Interviewer: The target is an HK97 gp10 family phage protein: MAKLSVSGIDDLMLSLEEIASIPDDVAAAMLDAEAQVVEEYQLGSAATMLKGPYSTGQTALSIRRGKMKKGRDGARMVYVSPTGTNDRGVRNAEVAFINEYGIPKSKGRQARPGRQFIRIANEKAADPAVAEAEKIYDEFLKSKNL

The starting antibody Fv, with heavy (HC) and light (LC) chains each numbered sequentially, is: VH: QVQLQESGPGLVKPSETLSLTCTVSGFSVSSSYLHWVRQAPGKGLEWLGVIYFRGKTIYNTPFTSRLTISVDTSKNQFSLKLSSVTAADTAVYYCAREYDSGLDHWGQGTLVTVSS VL: EIVLTQSPDFQSVTPKEKVTITCRASQSVEDFLHWYQQKPDQSPKLLIKNADVLESGIPSRFSGSGSGTDFTLTINSLEAEDAATYYCQQTYDSRLTFGQGTKLEIK

Predicted complex (target, then binder):
């Protein structure tokens, strides 16, 4: 099936581990179904947990899932990430990163703990996301009398 | 079955407030981005704003002073209020859902005419 | 604001021919560009999401391509029922915008 992973500063991605036997259109539908659930949980988490200037909703309402993409080794994946910039000209992905991981202590600056709103959302979304992908895979198997 | 349906008065007098409600079925207003879009007669589509169920909103810039979008989760509805209307606000008003990338489901639209 | 400019504004086409409609964004929208069909007196209908993903139930004669700033909607063998106005629209920015529309008529 697919697995949920976090990659890079700007993105979360989902991928399928068993790609060889699944047609691209079925894999895309499965990954999209997983990403829908992840997107919904991240949006809810962001709306609940982001505060201060970030509570205007621009970062939460920028969370979007993309289309399926293929990596160099044929892995199929979908990204869920904040997009665009807010009214202050700051990238929503940057706002999300700061809130997720926090700011470590440095000279002249106090530490600011991460809120982990993406990680918490992904943990809660995992089982429902897999369940939605499994429904699509089961329909595919039925269409092939398998 | 996902369905959205606009309702409200079809005639509004200038300077008054245009008020519309979108009734949603087949999904919860708390699970989606919910949009209002309008189309003046013979013209293109104009995005008005979006709400997520916890009351977070973004409005199109020309409307920020006149537009309010709200949600009523107990009735599975969301609504639009546009104050101080003029003839330029005459349009078909659509509600739409963003769930499957882009605006994947639309209401049938309701014509609102601003006239004395 | 991200401005989407469609071309052409209007096209009269013969059935069975290939039709190409373009959409140019004023800045990159990555793949967050969508296409809608609107027939007279009807609501818009999503055709293509994320530049090139065909929405469920849409005929395979419709396809999309592009990324970043330049996008194309193609109808490979025009049917009479395809007479409509077509719009591109982006969800990359938190404020959504539509192109001005392209009206297709049947000769």
């Amino acid at each position: 099936m697919a697995k949920l992973s976090v990659s890079g500063i700007d993105d979360l991605m989902l991928s399928l581990e068993e790609i060889a036997s699944i047609p691209d259109d079925v894999a895309a539908a499965m990954l999209d179904a997983e990403a829908q659930v992840v997107e919904e949980y991240q949006l809810g988490s962001a709306a609940t947990m982001l505060k201060g200037p970030y509570s205007t909703g621009q970062t939460a309402l920028s969370i979007r899932r993309g289309k399926m993409k293929k990596g160099r080794d044929g892995a199929r994946m979908v990204y869920v990430s904040p997009t665009g910039t807010n009214d202050r000209g700051v990238r929503n992905a940057e706002v999300a990163f700061i809130n997720e991981y926090g700011i470590p202590k440095s000279k002249g600056r106090q530490a600011r703990p991460g809120r982990q709103f993406i990680r918490i959302a992904n943990e809660k979304a995992a089982d429902p996301a897999v369940a939605e992908a499994e429904k699509i895979y089961d329909e595919f198997l039925k269409s092939k009398n398998l | 079955q996902v369905q959205l349906q606009e309702s409200g008065p079809g005639l509004v007098k200038p300077s008054e407030t245009l008020s519309l409600t979108c009734t949603v079925s087949g999904f919860s207003v708390s699970s989606s981005y919910l949009h209002w879009v309008r189309q003046a007669p013979g013209k293109g589509l104009e995005w008005l704003g979006v709400i997520y169920f916890r009351g977070k909103t973004i409005y199109n810039t020309p409307f920020t002073s006149r537009l309010t979008i709200s949600v009523d989760t107990s009735k599975n509805q969301f609504s639009l209020k546009l104050s101080s209307v003029t003839a330029a606000d005459t349009a078909v008003y659509y509600c739409a859902r963003e769930y499957d990338s882009g605006l994947d489901h639309w209401g049938q639209g309701t014509l609102v005419t601003v006239s004395s | 604001e991200i401005v989407l400019t469609q071309s052409p504004d209007f096209q009269s086409v013969t059935p069975k021919e290939k039709v190409t409609i373009t959409c140019r964004a004023s800045q990159s929208v990555e793949d967050f560009l969508h296409w809608y069909q609107q027939k007279p007196d009807q609501s818009p209908k999503l055709l293509i999401k994320n530049a090139d993903v065909l929405e469920s139930g849409i005929p395979s004669r419709f396809s999309g391509s592009g990324s970043g700033t330049d996008f194309t909607l193609t109808i490979n063998s025009l049917e009479a029922e395809d007479a409509a106005t077509y719009y591109c629209q982006q969800t990359y920015d938190s404020r959504l915008t539509f192109g001005q529309g392209t009206k297709l008529e049947i000769k």

Designer: Every structure and binding outcome here is predicted, not measured.

Interviewer: The first trial is HC p.Asp100Glu, in CDR-H3. What happens?

Designer: Asp100 forms a salt bridge with target Arg65 but lies near the like-charged target Asp32. Glutamate is predicted to impair binding. The variant cannot be placed reliably on the target, but since the charge is unchanged, the extra length may be responsible.

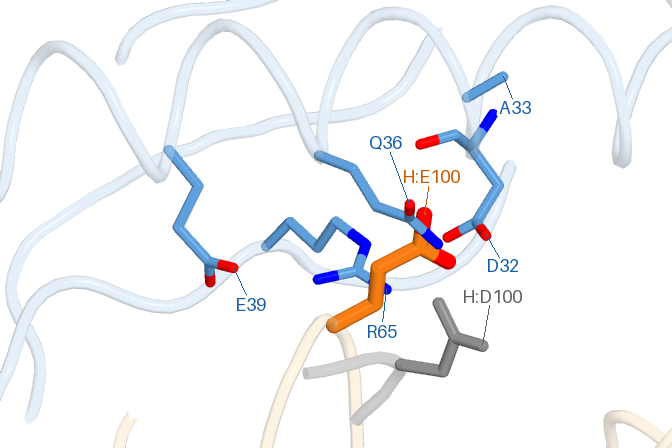
HC p.Asp100Glu is overlaid on the earlier pose near target Asp32 and Arg65, with the old side chain gray, the new one orange and target residues blue. Each close-up shows one of several predicted models, with close polar atoms joined by dashes; the discussion ignores those that don't recur across predictions.

Interviewer: What about LC p.Tyr92Gln, in CDR-L3?

Designer: Tyr92 rests against target Thr83 and Gly84, with a backbone hydrogen bond to Thr83. Predicted binding is weaker. Glutamine's contacts are uncertain, though it plausibly covers that loop less well than a flat ring.

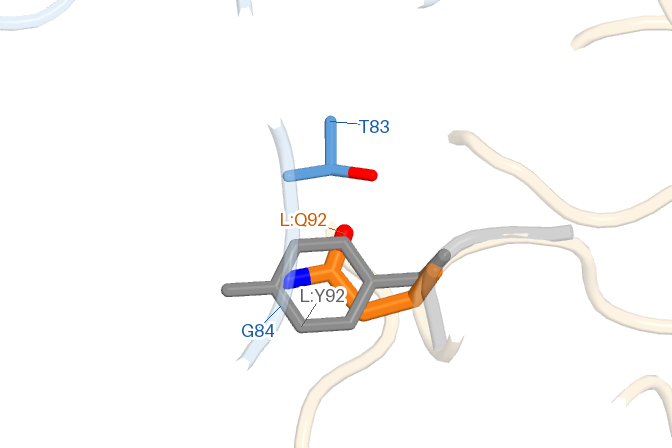
LC p.Tyr92Gln is overlaid on the earlier pose beside target Thr83 and Gly84.

Interviewer: And HC p.Tyr52Arg together with LC p.Asp31Ser?

Designer: Tyr52, in CDR-H2, touches target Leu43, Ala47 and Leu61. Asp31, in CDR-L1, touches target Lys67 and pairs with target Lys69. The variant is a poorer predicted binder, with no dependable structure for the complex. Losing the salt bridge could matter, but this trial cannot separate the substitutions.

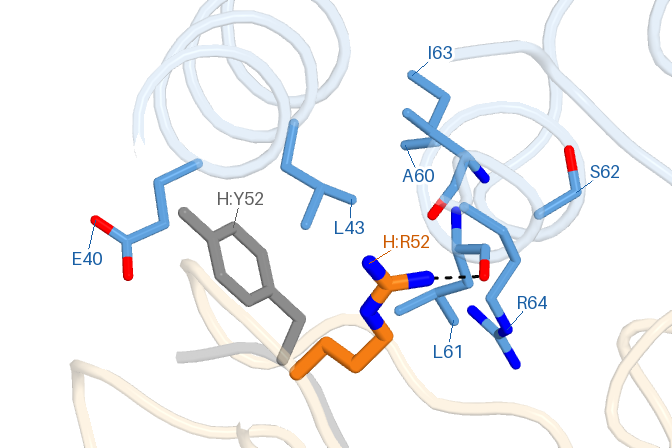
HC p.Tyr52Arg is shown with target Leu43, Leu61 and Arg64.

Interviewer: How do HC p.Arg54Ser and HC p.Tyr99Ile fare as a pair?

Designer: Arg54, in CDR-H2, contacts target Ala47. Tyr99, in CDR-H3, lies against target Gln36 and makes a backbone hydrogen bond to target Arg65. The pair is expected to reduce affinity. The new contacts are unresolved, and either substitution could be responsible.

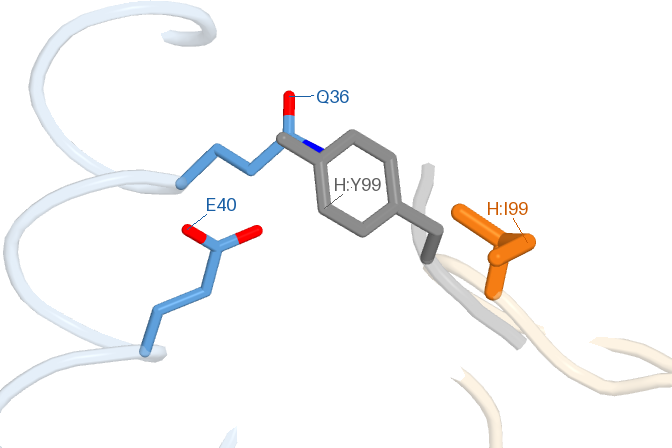
HC p.Tyr99Ile appears beside target Gln36 and Glu40.

Interviewer: What does HC p.Glu98Arg do?

Designer: Glu98, in CDR-H3, lies against target Arg64 in a salt bridge. Reversing its charge is predicted to diminish binding. No trustworthy arrangement emerges, but repulsion between the arginines is a reasonable inference.

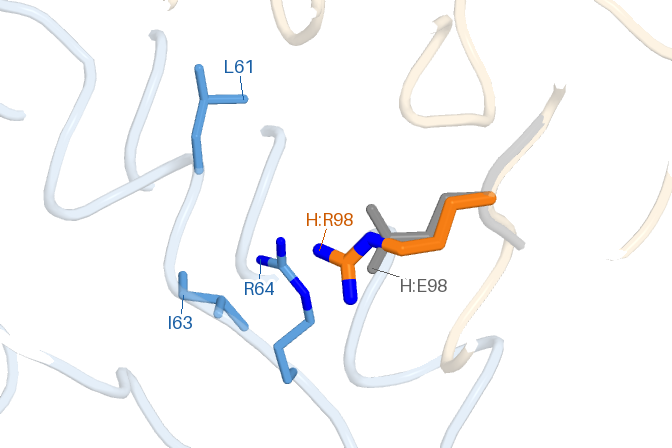
HC p.Glu98Arg is superimposed on the earlier pose near target Arg64.

Interviewer: And LC p.Val53Gln, in CDR-L2?

Designer: Valine touches target Lys67. With glutamine, predicted binding is weaker and the placement uncertain. A compact nonpolar group may better suit the hydrocarbon stretch of that lysine.

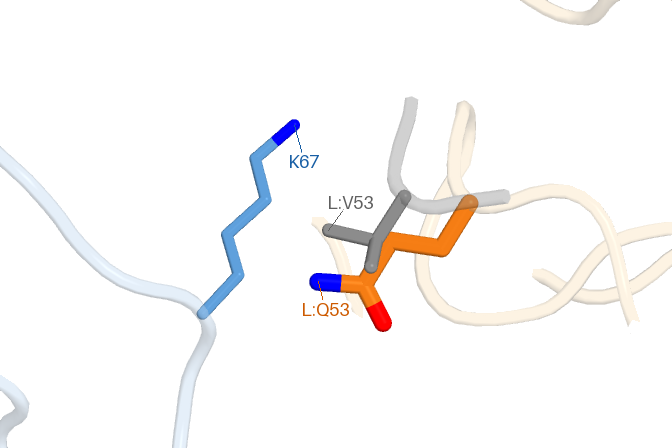
LC p.Val53Gln is shown next to target Lys67.

Interviewer: What comes of HC p.Arg54Ile with LC p.Arg95Val?

Designer: Arg54 contacts target Ala47, while Arg95, in CDR-L3, forms a salt bridge with target Asp87. The combination is predicted to impair binding, and its geometry is unclear. Valine cannot keep that charge pair, although the HC substitution may also contribute.

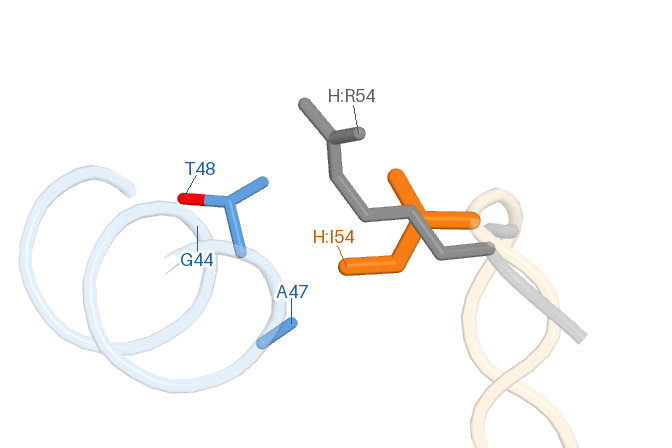
HC p.Arg54Ile appears with target Gly44, Ala47 and Thr48.

Interviewer: How about LC p.Thr91Trp, also in CDR-L3?

Designer: Thr91 only grazes target Arg64 and Thr83. The tryptophan variant is a poorer predicted binder. Its bulky ring may not fit, though without a reliable model of the complex that is conjecture.

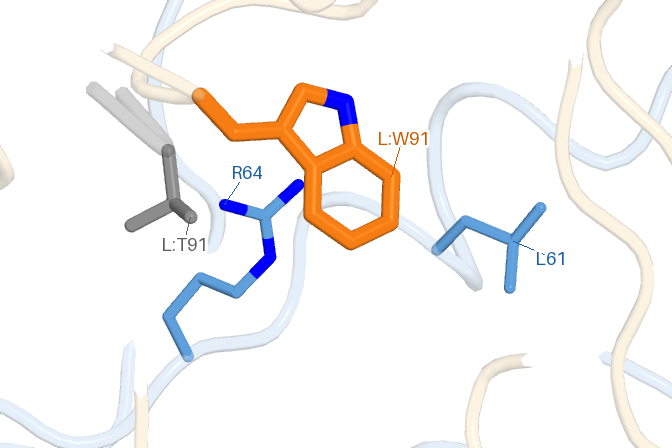
LC p.Thr91Trp is shown near target Leu61 and Arg64.

Interviewer: What about HC p.Glu98Gln with LC p.Asp31Tyr?

Designer: Glu98 pairs with target Arg64, and Asp31 pairs with target Lys69 while touching target Lys67. These substitutions are expected to reduce affinity, so the starting design remains the incumbent. The new contacts are unknown. Each removes a negative charge facing a positive one, a likely cost that cannot be apportioned between them.

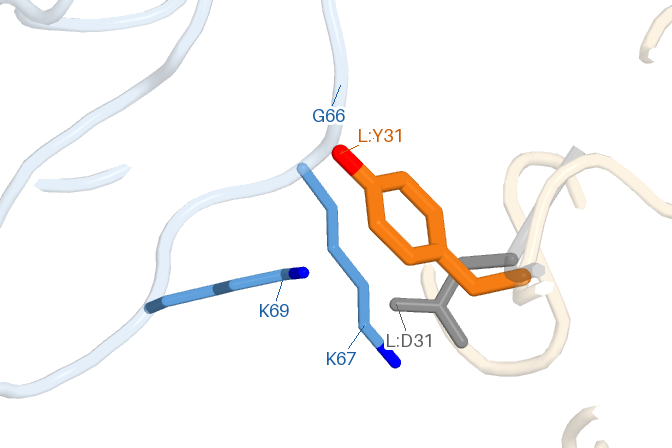
LC p.Asp31Tyr is overlaid on the earlier pose by target Lys67 and Lys69.

Interviewer: And HC p.Lys56Leu, in CDR-H2?

Designer: Lys56 touches target Gly57. Leucine is predicted to improve binding, and this variant becomes the incumbent. Leu56 settles against target Ala47 and Leu61, a nonpolar helical patch that probably suits it better than a charged residue.

Elsewhere, LC Phe32 gains contact with target Arg65, LC Asp93 hydrogen-bonds to the backbone of target Thr85, and LC Ser94 to target Asn92. HC Tyr33 loses its hydrogen bonds to the target backbone at Ala60 and Leu61, and HC Glu98 lies less snugly against target Arg64.

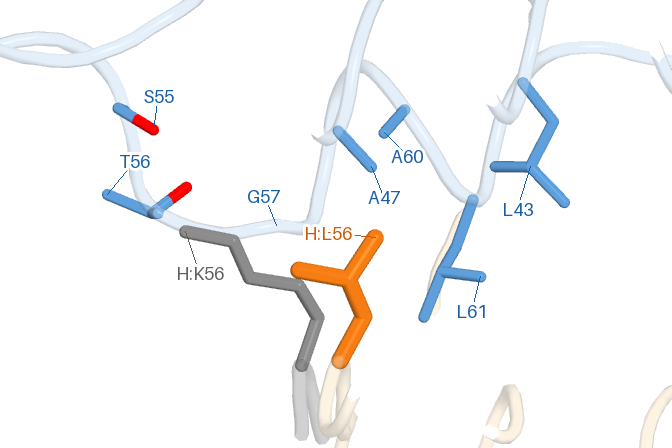
HC p.Lys56Leu is shown among target Ala47, Gly57 and Leu61.

Interviewer: On that background, what do HC p.Tyr52Phe and LC p.Asn50Ser do?

Designer: Tyr52 now touches target Leu43, and Asn50, in CDR-L2, touches target Lys67. Predicted binding is far weaker, with no convincing placement. The tyrosine hydroxyl, the asparagine amide or both may matter, but those contacts don't explain so large a drop.

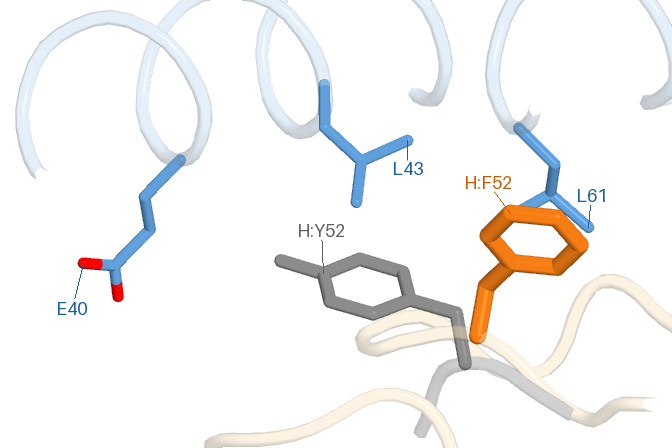
HC p.Tyr52Phe is superimposed on the earlier pose near target Glu40, Leu43 and Leu61.

Interviewer: How does LC p.Ser94Leu fare?

Designer: Ser94, in CDR-L3, hydrogen-bonds to target Asn92. The variant is a much poorer predicted binder. Its contacts are unresolved, but leucine has no hydroxyl and may crowd a site suited to a small polar residue.

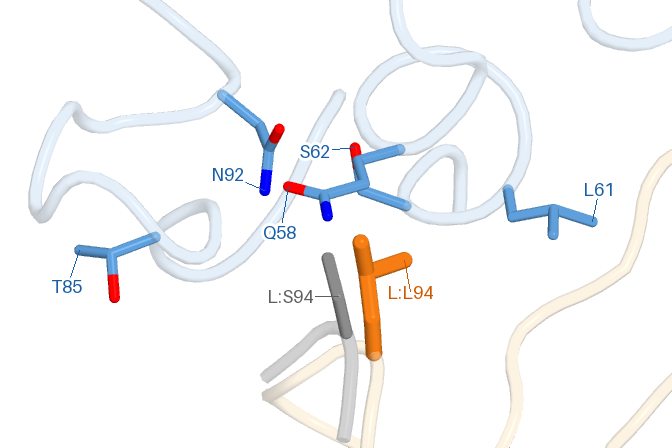
LC p.Ser94Leu appears with target Leu61, Thr85 and Asn92.

Interviewer: And LC p.Asp52Gly, in CDR-L2?

Designer: Asp52 forms a salt bridge with target Lys67. Glycine is predicted to diminish binding sharply, leaving the complex poorly defined. Losing the charge pair is the likely cause, perhaps along with a looser loop.

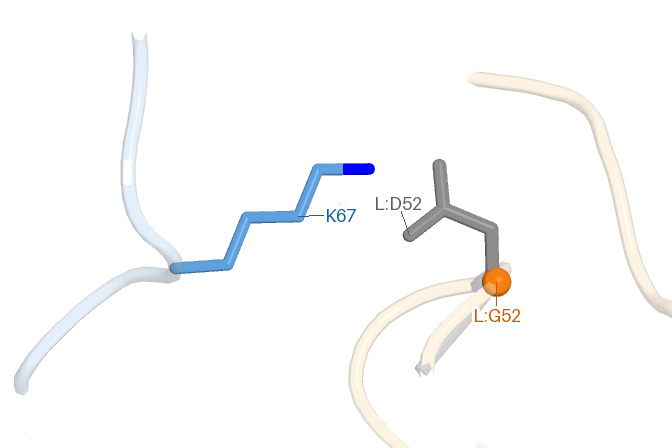
LC p.Asp52Gly is overlaid on the earlier pose beside target Lys67.

Interviewer: What about HC p.Tyr52Arg by itself?

Designer: Tyr52 rests on target Leu43. Arginine is predicted to boost binding and joins Leu56 in the incumbent. It reaches both target Leu43 and Leu61, presumably using its long hydrocarbon stem. Backbone hydrogen bonds form from HC Tyr99 to target Arg65 and from LC Asn50 to target Lys67, which LC Val53 also touches again. HC Tyr33 leaves target Leu43, and LC Ser94 loses its bond to target Asn92.

The earlier pairing may therefore have suffered from LC p.Asp31Ser, although it also lacked HC Leu56.

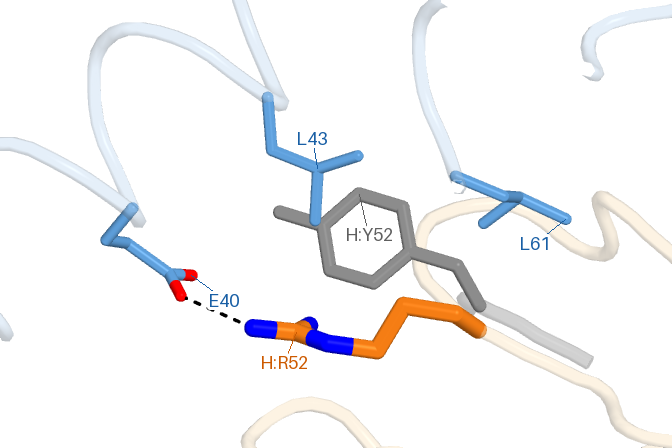
HC p.Tyr52Arg is shown with target Glu40, Leu43 and Leu61.

Interviewer: What happens with HC p.Arg54Gly and HC p.Asp100Pro?

Designer: Arg54 now hydrogen-bonds to target Thr48, and Asp100 still sits near the negative target Asp32. Together the substitutions are predicted to impair binding. Pro100 touches target Asp32, but Gly54 makes no lasting contact, and HC Tyr99 loses its backbone bond to target Arg65. The lost hydrogen bonds may outweigh any relief of repulsion, though neither substitution is tested alone.

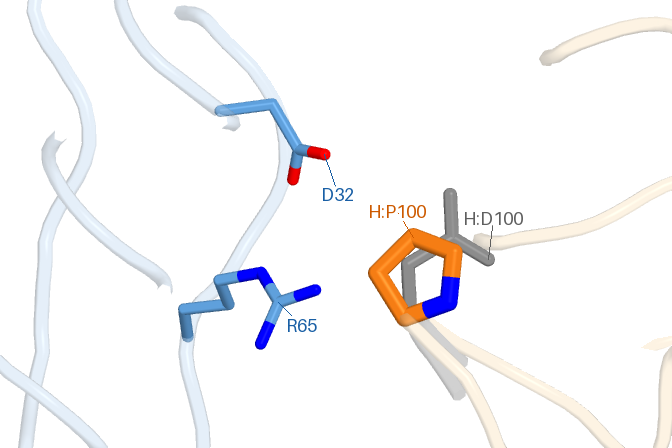
HC p.Asp100Pro appears near target Asp32 and Arg65.

Interviewer: And HC p.Tyr99Ile by itself?

Designer: Tyr99 touches and hydrogen-bonds to target Gln36, besides its backbone bond to target Arg65. Predicted binding is essentially unchanged, so the incumbent keeps tyrosine. Isoleucine retains the backbone bond but gives up target Gln36. HC Tyr33 also loses its bond to target Ile63, and LC Val53 its contact with target Lys67. The backbone seems to matter more than the ring here. That casts suspicion on HC p.Arg54Ser in the earlier pair, albeit on a different background.

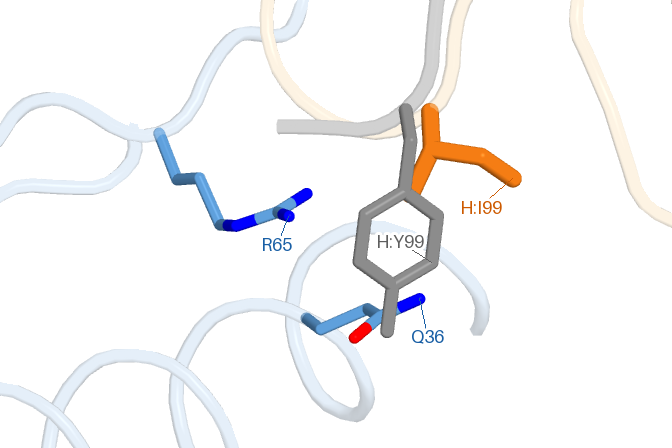
HC p.Tyr99Ile is shown beside target Gln36 and Arg65.

Interviewer: How about HC p.Tyr33Thr with HC p.Phe53Ser?

Designer: Tyr33, in CDR-H1, touches target Leu61 and hydrogen-bonds to the backbone of target Ile63. Phe53, in CDR-H2, only brushes target Leu43. The pair is expected to enhance affinity and is carried forward.

Ser53 hydrogen-bonds to target Glu40, while Thr33 has no persistent contact. HC Arg52 gains a salt bridge to target Glu39 and hydrogen bonds to the target backbone at Leu61 and Ile63. Removing the rings may give that arginine room, though neither substitution earns the credit alone. In exchange, HC Ile58 leaves target Gln58, LC Phe32 leaves target Arg64, and HC Tyr99 loses its hydrogen bond to target Gln36.

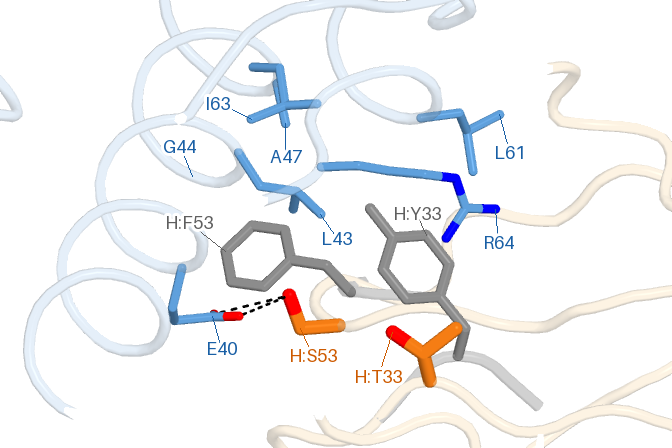
HC p.Tyr33Thr and HC p.Phe53Ser are shown with target Glu40, Leu43, Leu61 and Ile63.

Interviewer: Which design is best overall?

Designer: The one carrying HC p.Tyr33Thr, p.Tyr52Arg, p.Phe53Ser and p.Lys56Leu, with LC unchanged. It is a far better predicted binder than the start, and its interface is modelled with confidence.

Its sequence is: VH: QVQLQESGPGLVKPSETLSLTCTVSGFSVSSSTLHWVRQAPGKGLEWLGVIRSRGLTIYNTPFTSRLTISVDTSKNQFSLKLSSVTAADTAVYYCAREYDSGLDHWGQGTLVTVSS VL: EIVLTQSPDFQSVTPKEKVTITCRASQSVEDFLHWYQQKPDQSPKLLIKNADVLESGIPSRFSGSGSGTDFTLTINSLEAEDAATYYCQQTYDSRLTFGQGTKLEIK

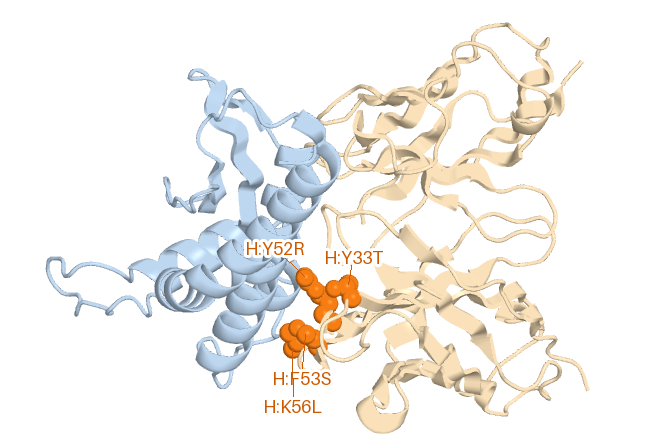
The whole final complex shows the target in pale blue and the binder in pale orange, with side chains that differ from the start as orange spheres.

Interviewer: So what does this target want from a binder?

Designer: The predictions favor nonpolar cover for target Leu43 and Leu61, supplied by HC Leu56, Ile58 and the stem of Arg52. That arginine also engages target Glu39 and nearby backbone when HC positions 33 and 53 are small and polar. Alongside it, HC Ser53 and Arg54 hydrogen-bond to target Glu40 and Thr48, respectively.

They also favor acids facing the target's basic residues: HC Glu98 at target Arg64, LC Asp52 at target Lys67, and LC Asp31 at target Lys67 and Lys69. The target loop from Thr83 to Asp87 takes the rings of LC Phe32 and Tyr92 and the positive charge of LC Arg95. LC Ser94, which ends up bonded to the backbone of target Leu61, looks best kept small and polar, while HC position 99 tolerates isoleucine with its backbone bond intact.

The predictions argue against removing or reversing those paired charges, adding bulk at LC positions 91 or 94, putting glutamine at LC positions 53 or 92, and lengthening HC Asp100.